Q: The target is a B-like cyclin from flowering plants (Mesangiospermae), and the binder is a 78-residue minibinder.

Target sequence: MQACDEDPALHLEFLANYIAELSLLEYSLLSYSPSLIAASAIFLARFVLQPTKYPWNSTLAHYTQYKPSELSECVKTLHRLSSVGPGSNLPSIREKYSQHKYKFVAKKQCPPQIPAEFFRDAAC

Starting binder: SELRRLMLQLMRELREAQRQGASRAEKEAIVERYDAKMEAAADRQLAENAGDDDRMEGIQIMYIAHKATLREFFRRLN

Predicted structure:
């Protein structure tokens, strides 16, 4: 991975890592396997970075072995956690990922709703 | 794929280290060894698929997803 301010893969990696770290705020997420948490964090990170495009496709379904419908509950929980304002339980995670080192990914605006069609398996 | 095999090998090695009573630092050293191997494997797969933008994107995302999975697995061990 090359370090570059305009490298979209690096932004995706840092944002997904931030979202996955937020999962520590929610005991109910411990019932999900680590791979499902990771796939859900990738889904949400891609949505935040490109809100008008489908975050999941056949390539991701192949590599992760998860269809978008299987991720919906975990993604919605992570979305809720990422939408909590400055009074969140773990402000240190938000501060960490608000640094230039992490391309300020915690400062990105998360859209308030995820279109329901993004969780459908049709094109995957 | 090589990345999936490396991830599974790392998970097995971490589980065995945990059974043996390994310290957090010993488990971190195991992760560091595999980080380098996973990066090299991703670089090779990207080079093998140069010019195929869809496959290159898939490889990058697969790499990111496997690293995220390992991070969560490591957290649960510690």
């Amino acid at each position: 991975m090359q370090a570059c301010d305009e490298d979209p893969a690096l932004h995706l990696e840092f944002l997904a890592n931030y979202i996955a770290e937020l999962s520590l705020l929610e005991y109910s997420l411990l019932s999900y396997s680590p791979s499902l948490i990771a796939a859900s964090a990738i889904f949400l990170a891609r949505f935040v970075l490109q809100p008008t495009k489908y975050p999941w496709n056949s390539t991701l379904a192949h590599y992760t072995q998860y269809k978008p419908s299987e991720l919906s509950e975990c993604v919605k929980t992570l979305h809720r956690l990422s939408s909590v304002g400055p009074g969140s339980n773990l402000p240190s995670i938000r501060e960490k990922y608000s640094q230039h080192k992490y391309k300020f990914v915690a400062k990105k605006q998360c859209p308030p709703q995820i279109p329901a069609e993004f969780f459908r398996d049709a094109a995957c | 794929s090589e990345l999936r095999r490396l991830m599974l090998q790392l998970m097995r090695e971490l589980r065995e280290a945990q059974r043996q009573g390994a310290s957090r630092a010993e488990k971190e050293a195991i992760v560091e060894r595999y980080d380098a191997k996973m990066e090299a494997a991703a670089d090779r797969q990207l080079a093998e698929n140069a010019g195929d933008d869809d496959r290159m994107e898939g490889i990058q995302i697969m790499y990111i997803a496997h690293k995220a999975t390992l991070r969560e697995f490591f957290r649960r061990l510690n």

Where do they meet?

A: The site is mostly helical. It includes the target's nonpolar L12, L24, P34, I37, A38, I42 and L60, along with its charged E13, E21 and R46. The binder faces it with helix 3. All structures and binding effects described here are computed, not measured.

Q: What do M11I and G58F do together?

A: The binder's M11, in helix 1, has no stable target contact, and G58, in helix 3, grazes target T59 and Y63. Predicted binding is weaker. The model cannot place this variant reliably, and neither mutation can be singled out.

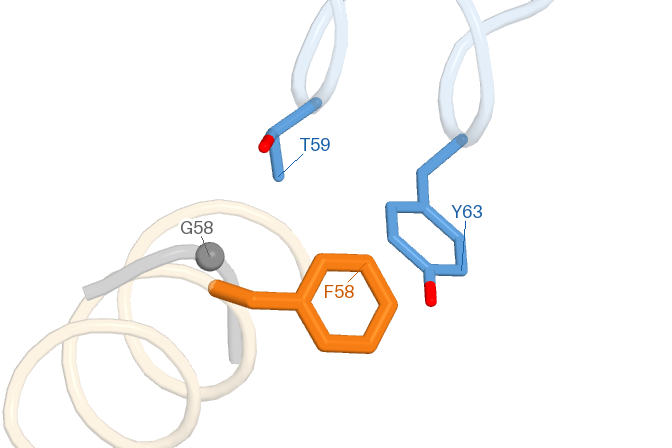
G58F near target T59 and Y63, with the old residue gray, the new one orange and target residues blue. Each close-up shows one of several predicted models, with close polar atoms joined by dashes; the description keeps to bonds found in a majority of the models.

Q: And G58N with R76M?

A: Besides G58, this changes R76, which hydrogen-bonds to the backbone of target Y32 and rests on P34. It is a predicted loss, with no dependable pose. Methionine cannot make that hydrogen bond, which may contribute.

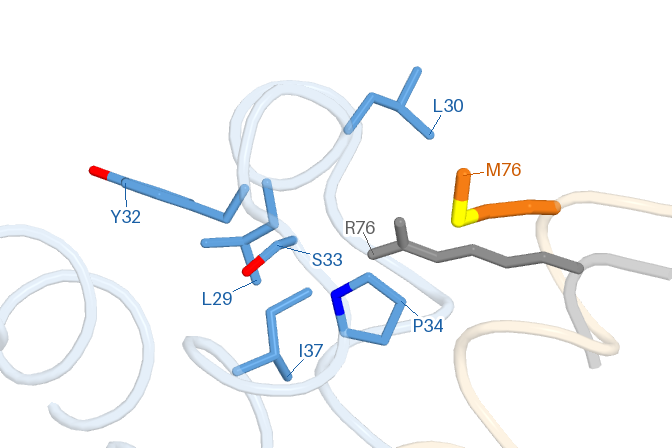
R76M with target L29, Y32 and P34.

Q: What about T69E?

A: T69 lies against target P34 and S35. The variant is less likely to bind, by the model. Its placement is uncertain, but a carboxylate may be poorly accommodated there.

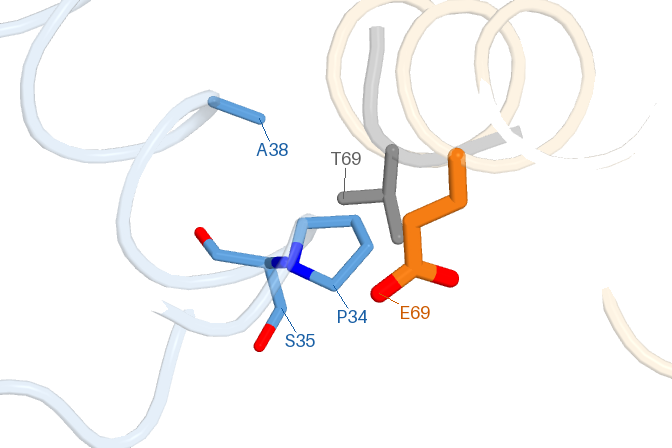
T69E beside target P34, S35 and A38.

Q: How do G58I and K67E fare?

A: G58 skims target T59 and Y63, while K67 forms a salt bridge with target E13. The pair is predicted to be deleterious. No clear pose emerges, though glutamate could repel E13, and isoleucine could crowd the interface.

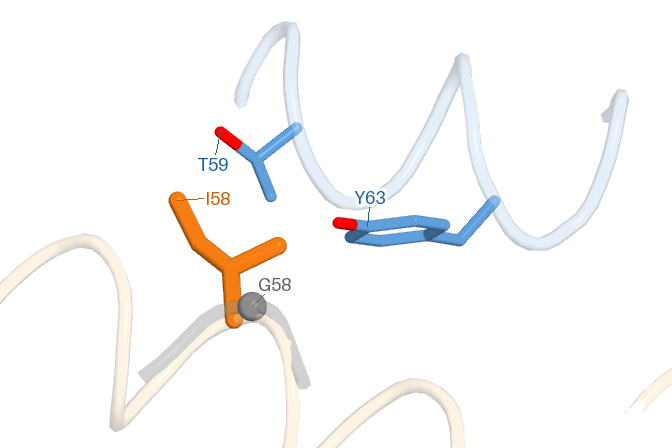
G58I overlaid on the earlier pose, near target T59 and Y63.

Q: And G58H alone?

A: This puts a ring on that same lightly touching glycine. Predicted binding is weaker, and without a trustworthy pose the contacts offer no explanation.

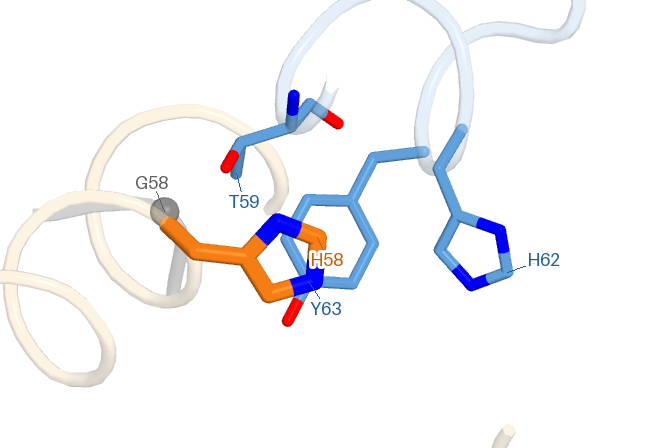
G58H overlaid on the earlier pose, near target T59, H62 and Y63.

Q: What does T69S do?

A: It removes a methyl group from the threonine on target P34 and S35. It is predicted to be roughly neutral, so T69 stays. The pose is uncertain, but the methyl seems to add little.

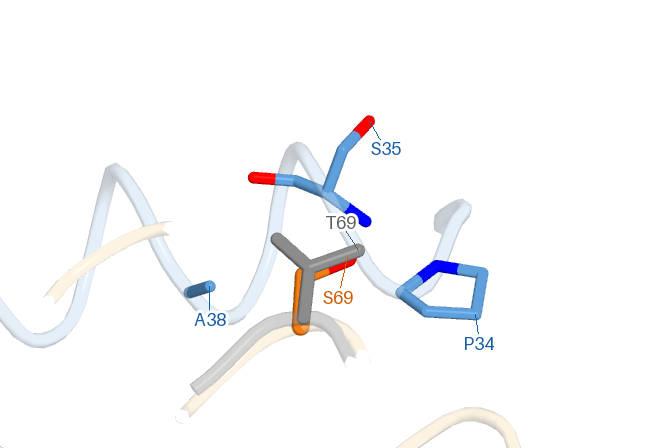
T69S beside target P34, S35 and A38.

Q: What about E39I?

A: E39, in binder helix 2, makes no lasting contact with the target. The mutation is a predicted loss. There is no reliable pose, and contacts do not account for the result.

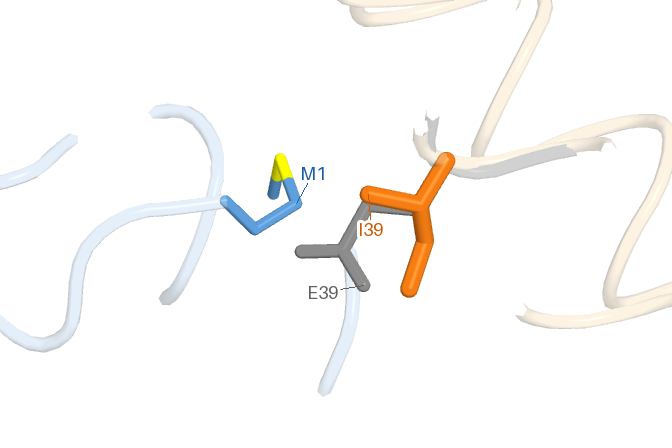
E39I overlaid on the earlier pose, with target M1.

Q: And E39K with T69D?

A: One reverses the charge of the noncontacting E39, and the other makes the residue on target P34 and S35 acidic. This variant is less likely to bind, by the model, and its position is unresolved. Together with T69E, it hints that acids suit position 69 poorly, though E39K may contribute.

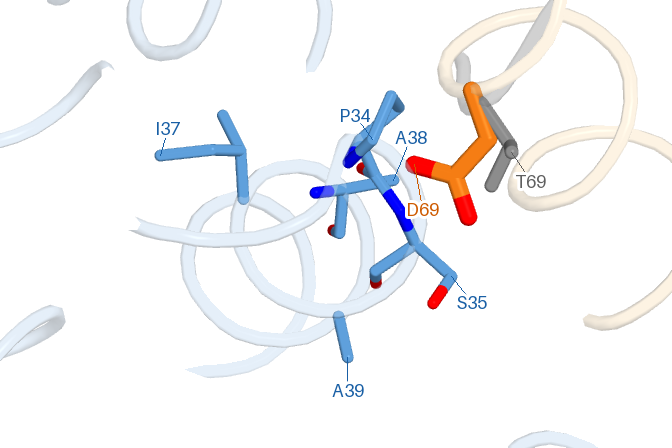
T69D overlaid on the earlier pose, near target P34, S35 and A38.

Q: What happens with E39T and E72I?

A: E39 has no regular target partner, while E72, in helix 3, lies on target P34 and I37. The result is a large predicted gain, and this variant replaces the start as the working design.

T39 still makes no stable contact, whereas I72 touches target L24 as well as P34 and I37. Binder R76 adds a hydrogen bond to the backbone of target L29. Binder R71 trades its hydrogen bond to target N17 for a salt bridge with E21, although it also nears the like-charged K96. Binder K67 loses its salt bridge. Replacing a carboxylate with a hydrocarbon on a nonpolar patch is the likely reason for the gain, but neither mutation is seen alone.

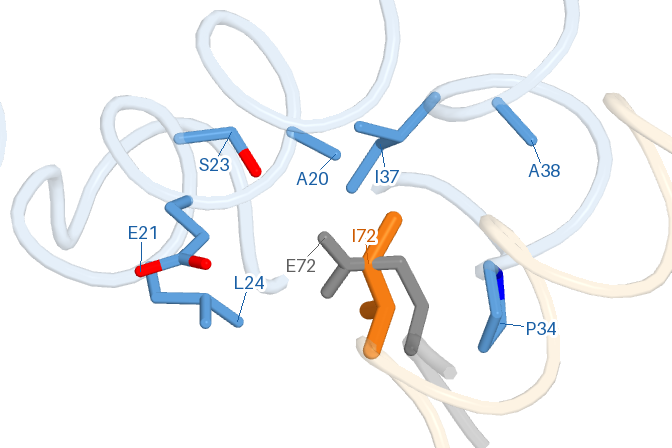
E72I among target L24, P34 and I37.

Q: What does R71Y do from there?

A: R71 now pairs with target E21, close to K96. Predicted binding is about the same, so R71 stays. Tyrosine rests against target E21 and L24, perhaps making up for the salt bridge through packing and reduced repulsion.

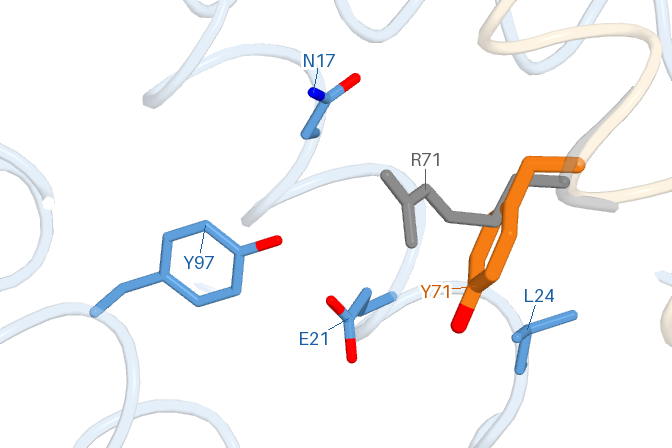
R71Y near target N17, E21 and L24.

Q: And F73Y with R75L?

A: F73 brushes target P34, and R75 leans on target L24. Predicted binding is much weaker. Both replacements keep those contacts. Binder E57 loses its salt bridge to target R46, binder I72 exchanges target L24 for A38, and binder K67 regains target E13. These shifts may matter, but the local contacts do not explain so large a loss.

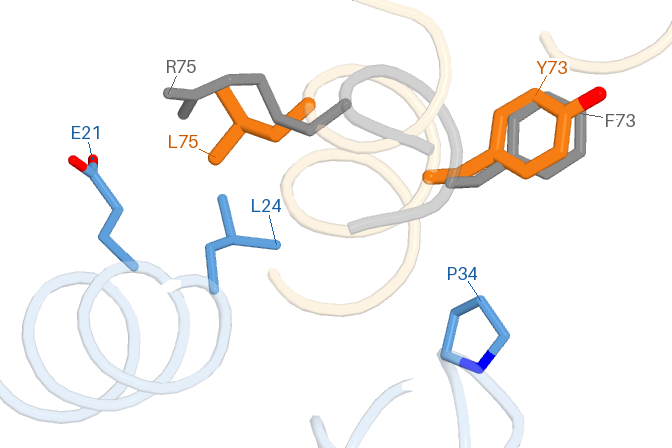
R75L and F73Y with target E21, L24 and P34.

Q: How about I64Q and R76W?

A: I64 sits against target L12, E13 and I42. R76 hydrogen-bonds to the backbone of target L29 and Y32 and touches L30 and P34. The pair is predicted to be strongly deleterious, with no credible pose. Glutamine brings polarity to a largely nonpolar spot, and tryptophan cannot reproduce arginine's hydrogen bonding, so either could be responsible.

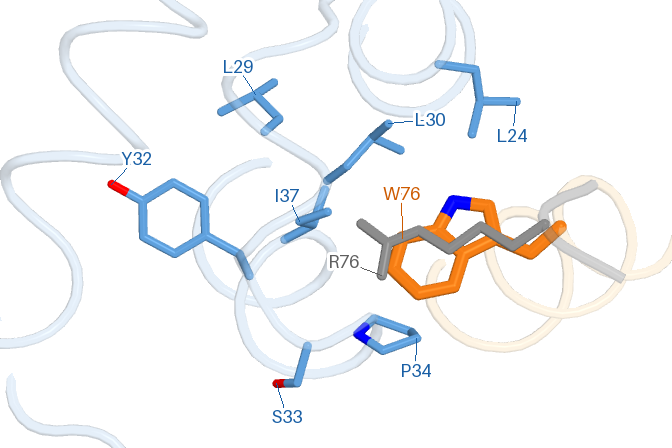
R76W near target L29, L30, Y32 and P34.

Q: What about Y63Q in the binder?

A: The binder's Y63 only just reaches target E13. The mutation is predicted to be about neutral and is not kept. Q63 has no persistent contact, while binder I61 gains target L12 and binder K67 pairs with target E13. The ring probably contributes little to the interface.

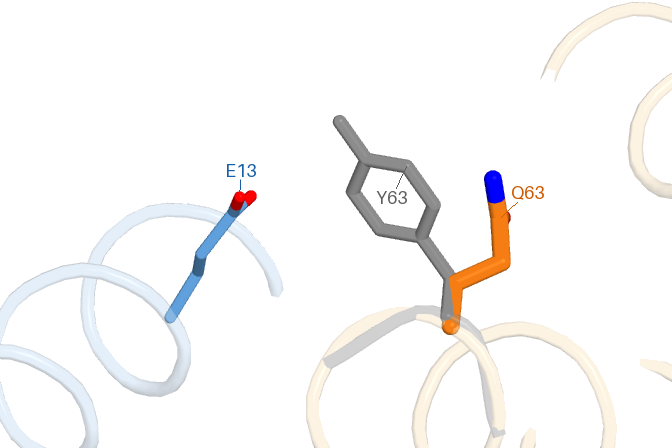
Binder Y63Q beside target E13.

Q: And A68I?

A: A68, in helix 3, touches target A38. The variant is more likely to bind, by the model, and becomes the working design. I68 keeps A38 and extends to target A16 and N17, suggesting that it fills space alanine leaves empty. Binder I59, K67 and R71 also gain contacts with target Y63, E13 and N17, respectively, while binder I64 loses target L12.

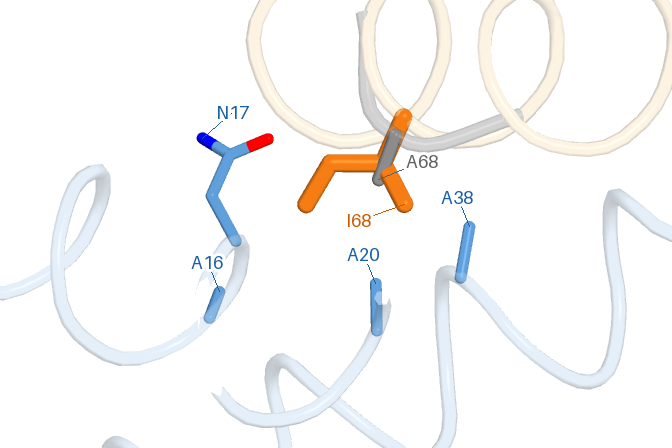
A68I among target A16, N17, A20 and A38.

Q: What do T69R and F73I do?

A: T69 rests on target P34 and S35, and F73 grazes P34. Predicted binding is essentially unchanged, and the working design stays. R69 keeps threonine's partners and I73 settles against P34, with contacts both gained and lost elsewhere. Position 69 appears to have room for a long side chain, so the earlier acids may suffer from charge more than size.

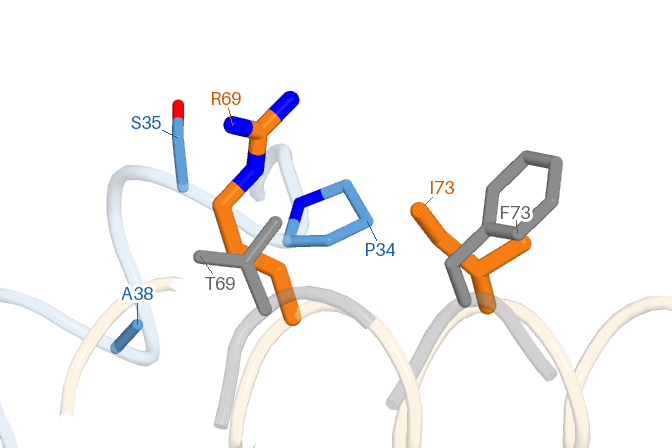
T69R and F73I beside target P34, S35 and A38.

Q: And I68K with I72V?

A: I68 contacts target A16, N17 and A38, and I72 covers target L24, P34 and I37. This is a large predicted loss, and the model finds no convincing placement. Lysine may bury a charge, and valine may cover less of the nonpolar patch, but their effects cannot be separated.

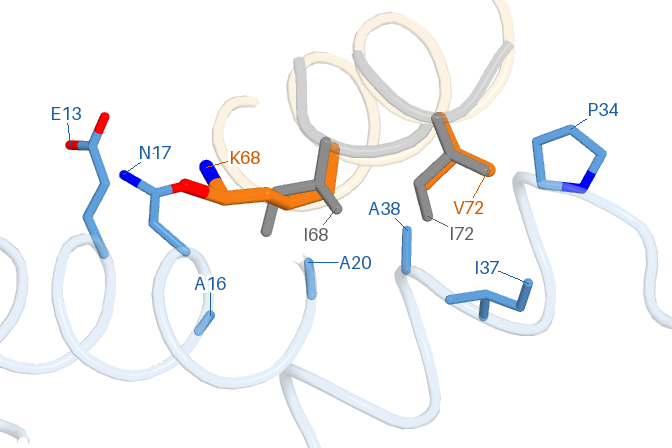
I68K and I72V with target A16, N17, P34, I37 and A38.

Q: What about G58H with R75E?

A: G58 lightly touches target T59 and Y63, and R75 lies on target L24. Predicted binding is stronger, and both mutations enter the working design. H58 presses against target Y63, while E75 keeps L24. Binder M62, I64 and I68 gain target T64, L12 and A20, respectively. Binder I59, K67 and R71 lose the contacts that came with A68I.

Ring packing may help, as may an acid one helical turn from binder R71. However, G58H alone is a predicted loss in the starting design, so any benefit presumably depends on R75E or the intervening mutations.

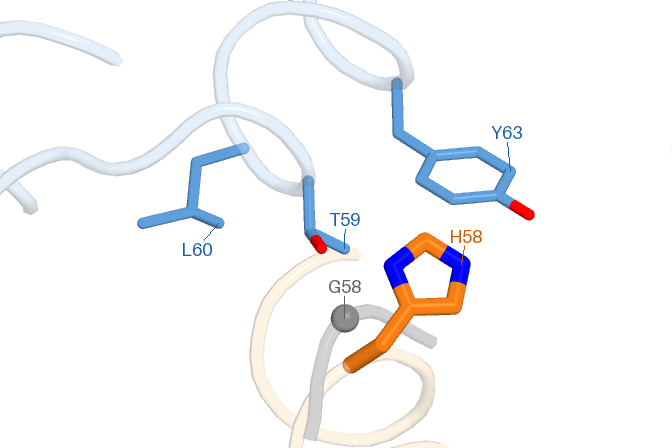
G58H near target T59, L60 and Y63.

Q: How do I61M and I68E fare?

A: I61 nestles against target L12, I42 and L60, and I68 against target A16, N17, A20 and A38. The variant is far less likely to bind, by the model. M61 loses I42, and E68 loses A16 and A20. Binder M62 and R71 also lose packing, although binder R55 gains a hydrogen bond to target Y63. Poorer nonpolar packing and a partly buried charge are plausible causes.

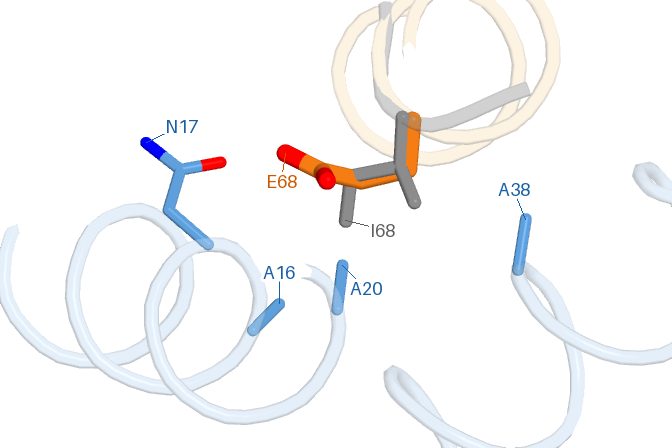
I68E among target A16, N17, A20 and A38.

Q: Which design comes out best overall?

A: It is the one carrying E39T, G58H, A68I, E72I and R75E. Its predicted binding is much stronger than the start's, and its interface is modelled with confidence.

Final binder: SELRRLMLQLMRELREAQRQGASRAEKEAIVERYDAKMTAAADRQLAENAGDDDRMEHIQIMYIAHKITLRIFFERLN

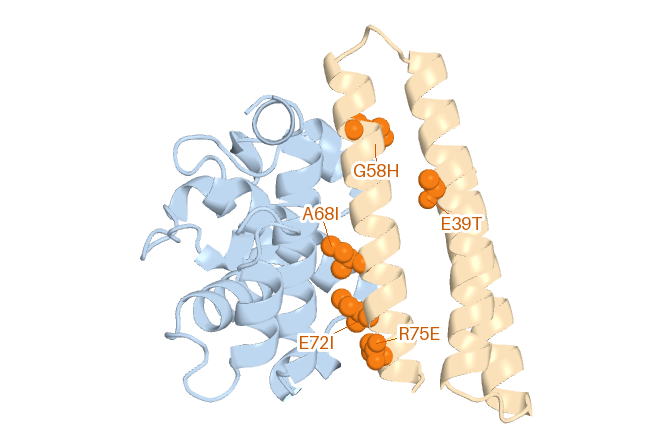
The final complex, with the target pale blue, the binder pale orange and side chains that differ from the start as orange spheres.

Q: What does this target want from a binder?

A: The predictions favor a nonpolar stripe along binder helix 3. Isoleucines at 61 and 64 cover target L12 and I42, I68 fits among target A16, A20 and A38, and I72 covers target L24, P34 and I37. Binder H58 and M62 extend the interface onto target Y63, though histidine's value appears to depend on context.

Polar contacts flank the stripe: binder E57 pairs with target R46, binder R71 with target E21, and binder R76 with the backbone of target L29 and Y32. Binder positions 63 and 71 tolerate some change, and the salt bridge from binder K67 looks dispensable.

The predictions argue against acids at binder position 69. They also disfavor charge at 68, a polar residue at 64 and replacing R76, although those cautions all come from paired mutations.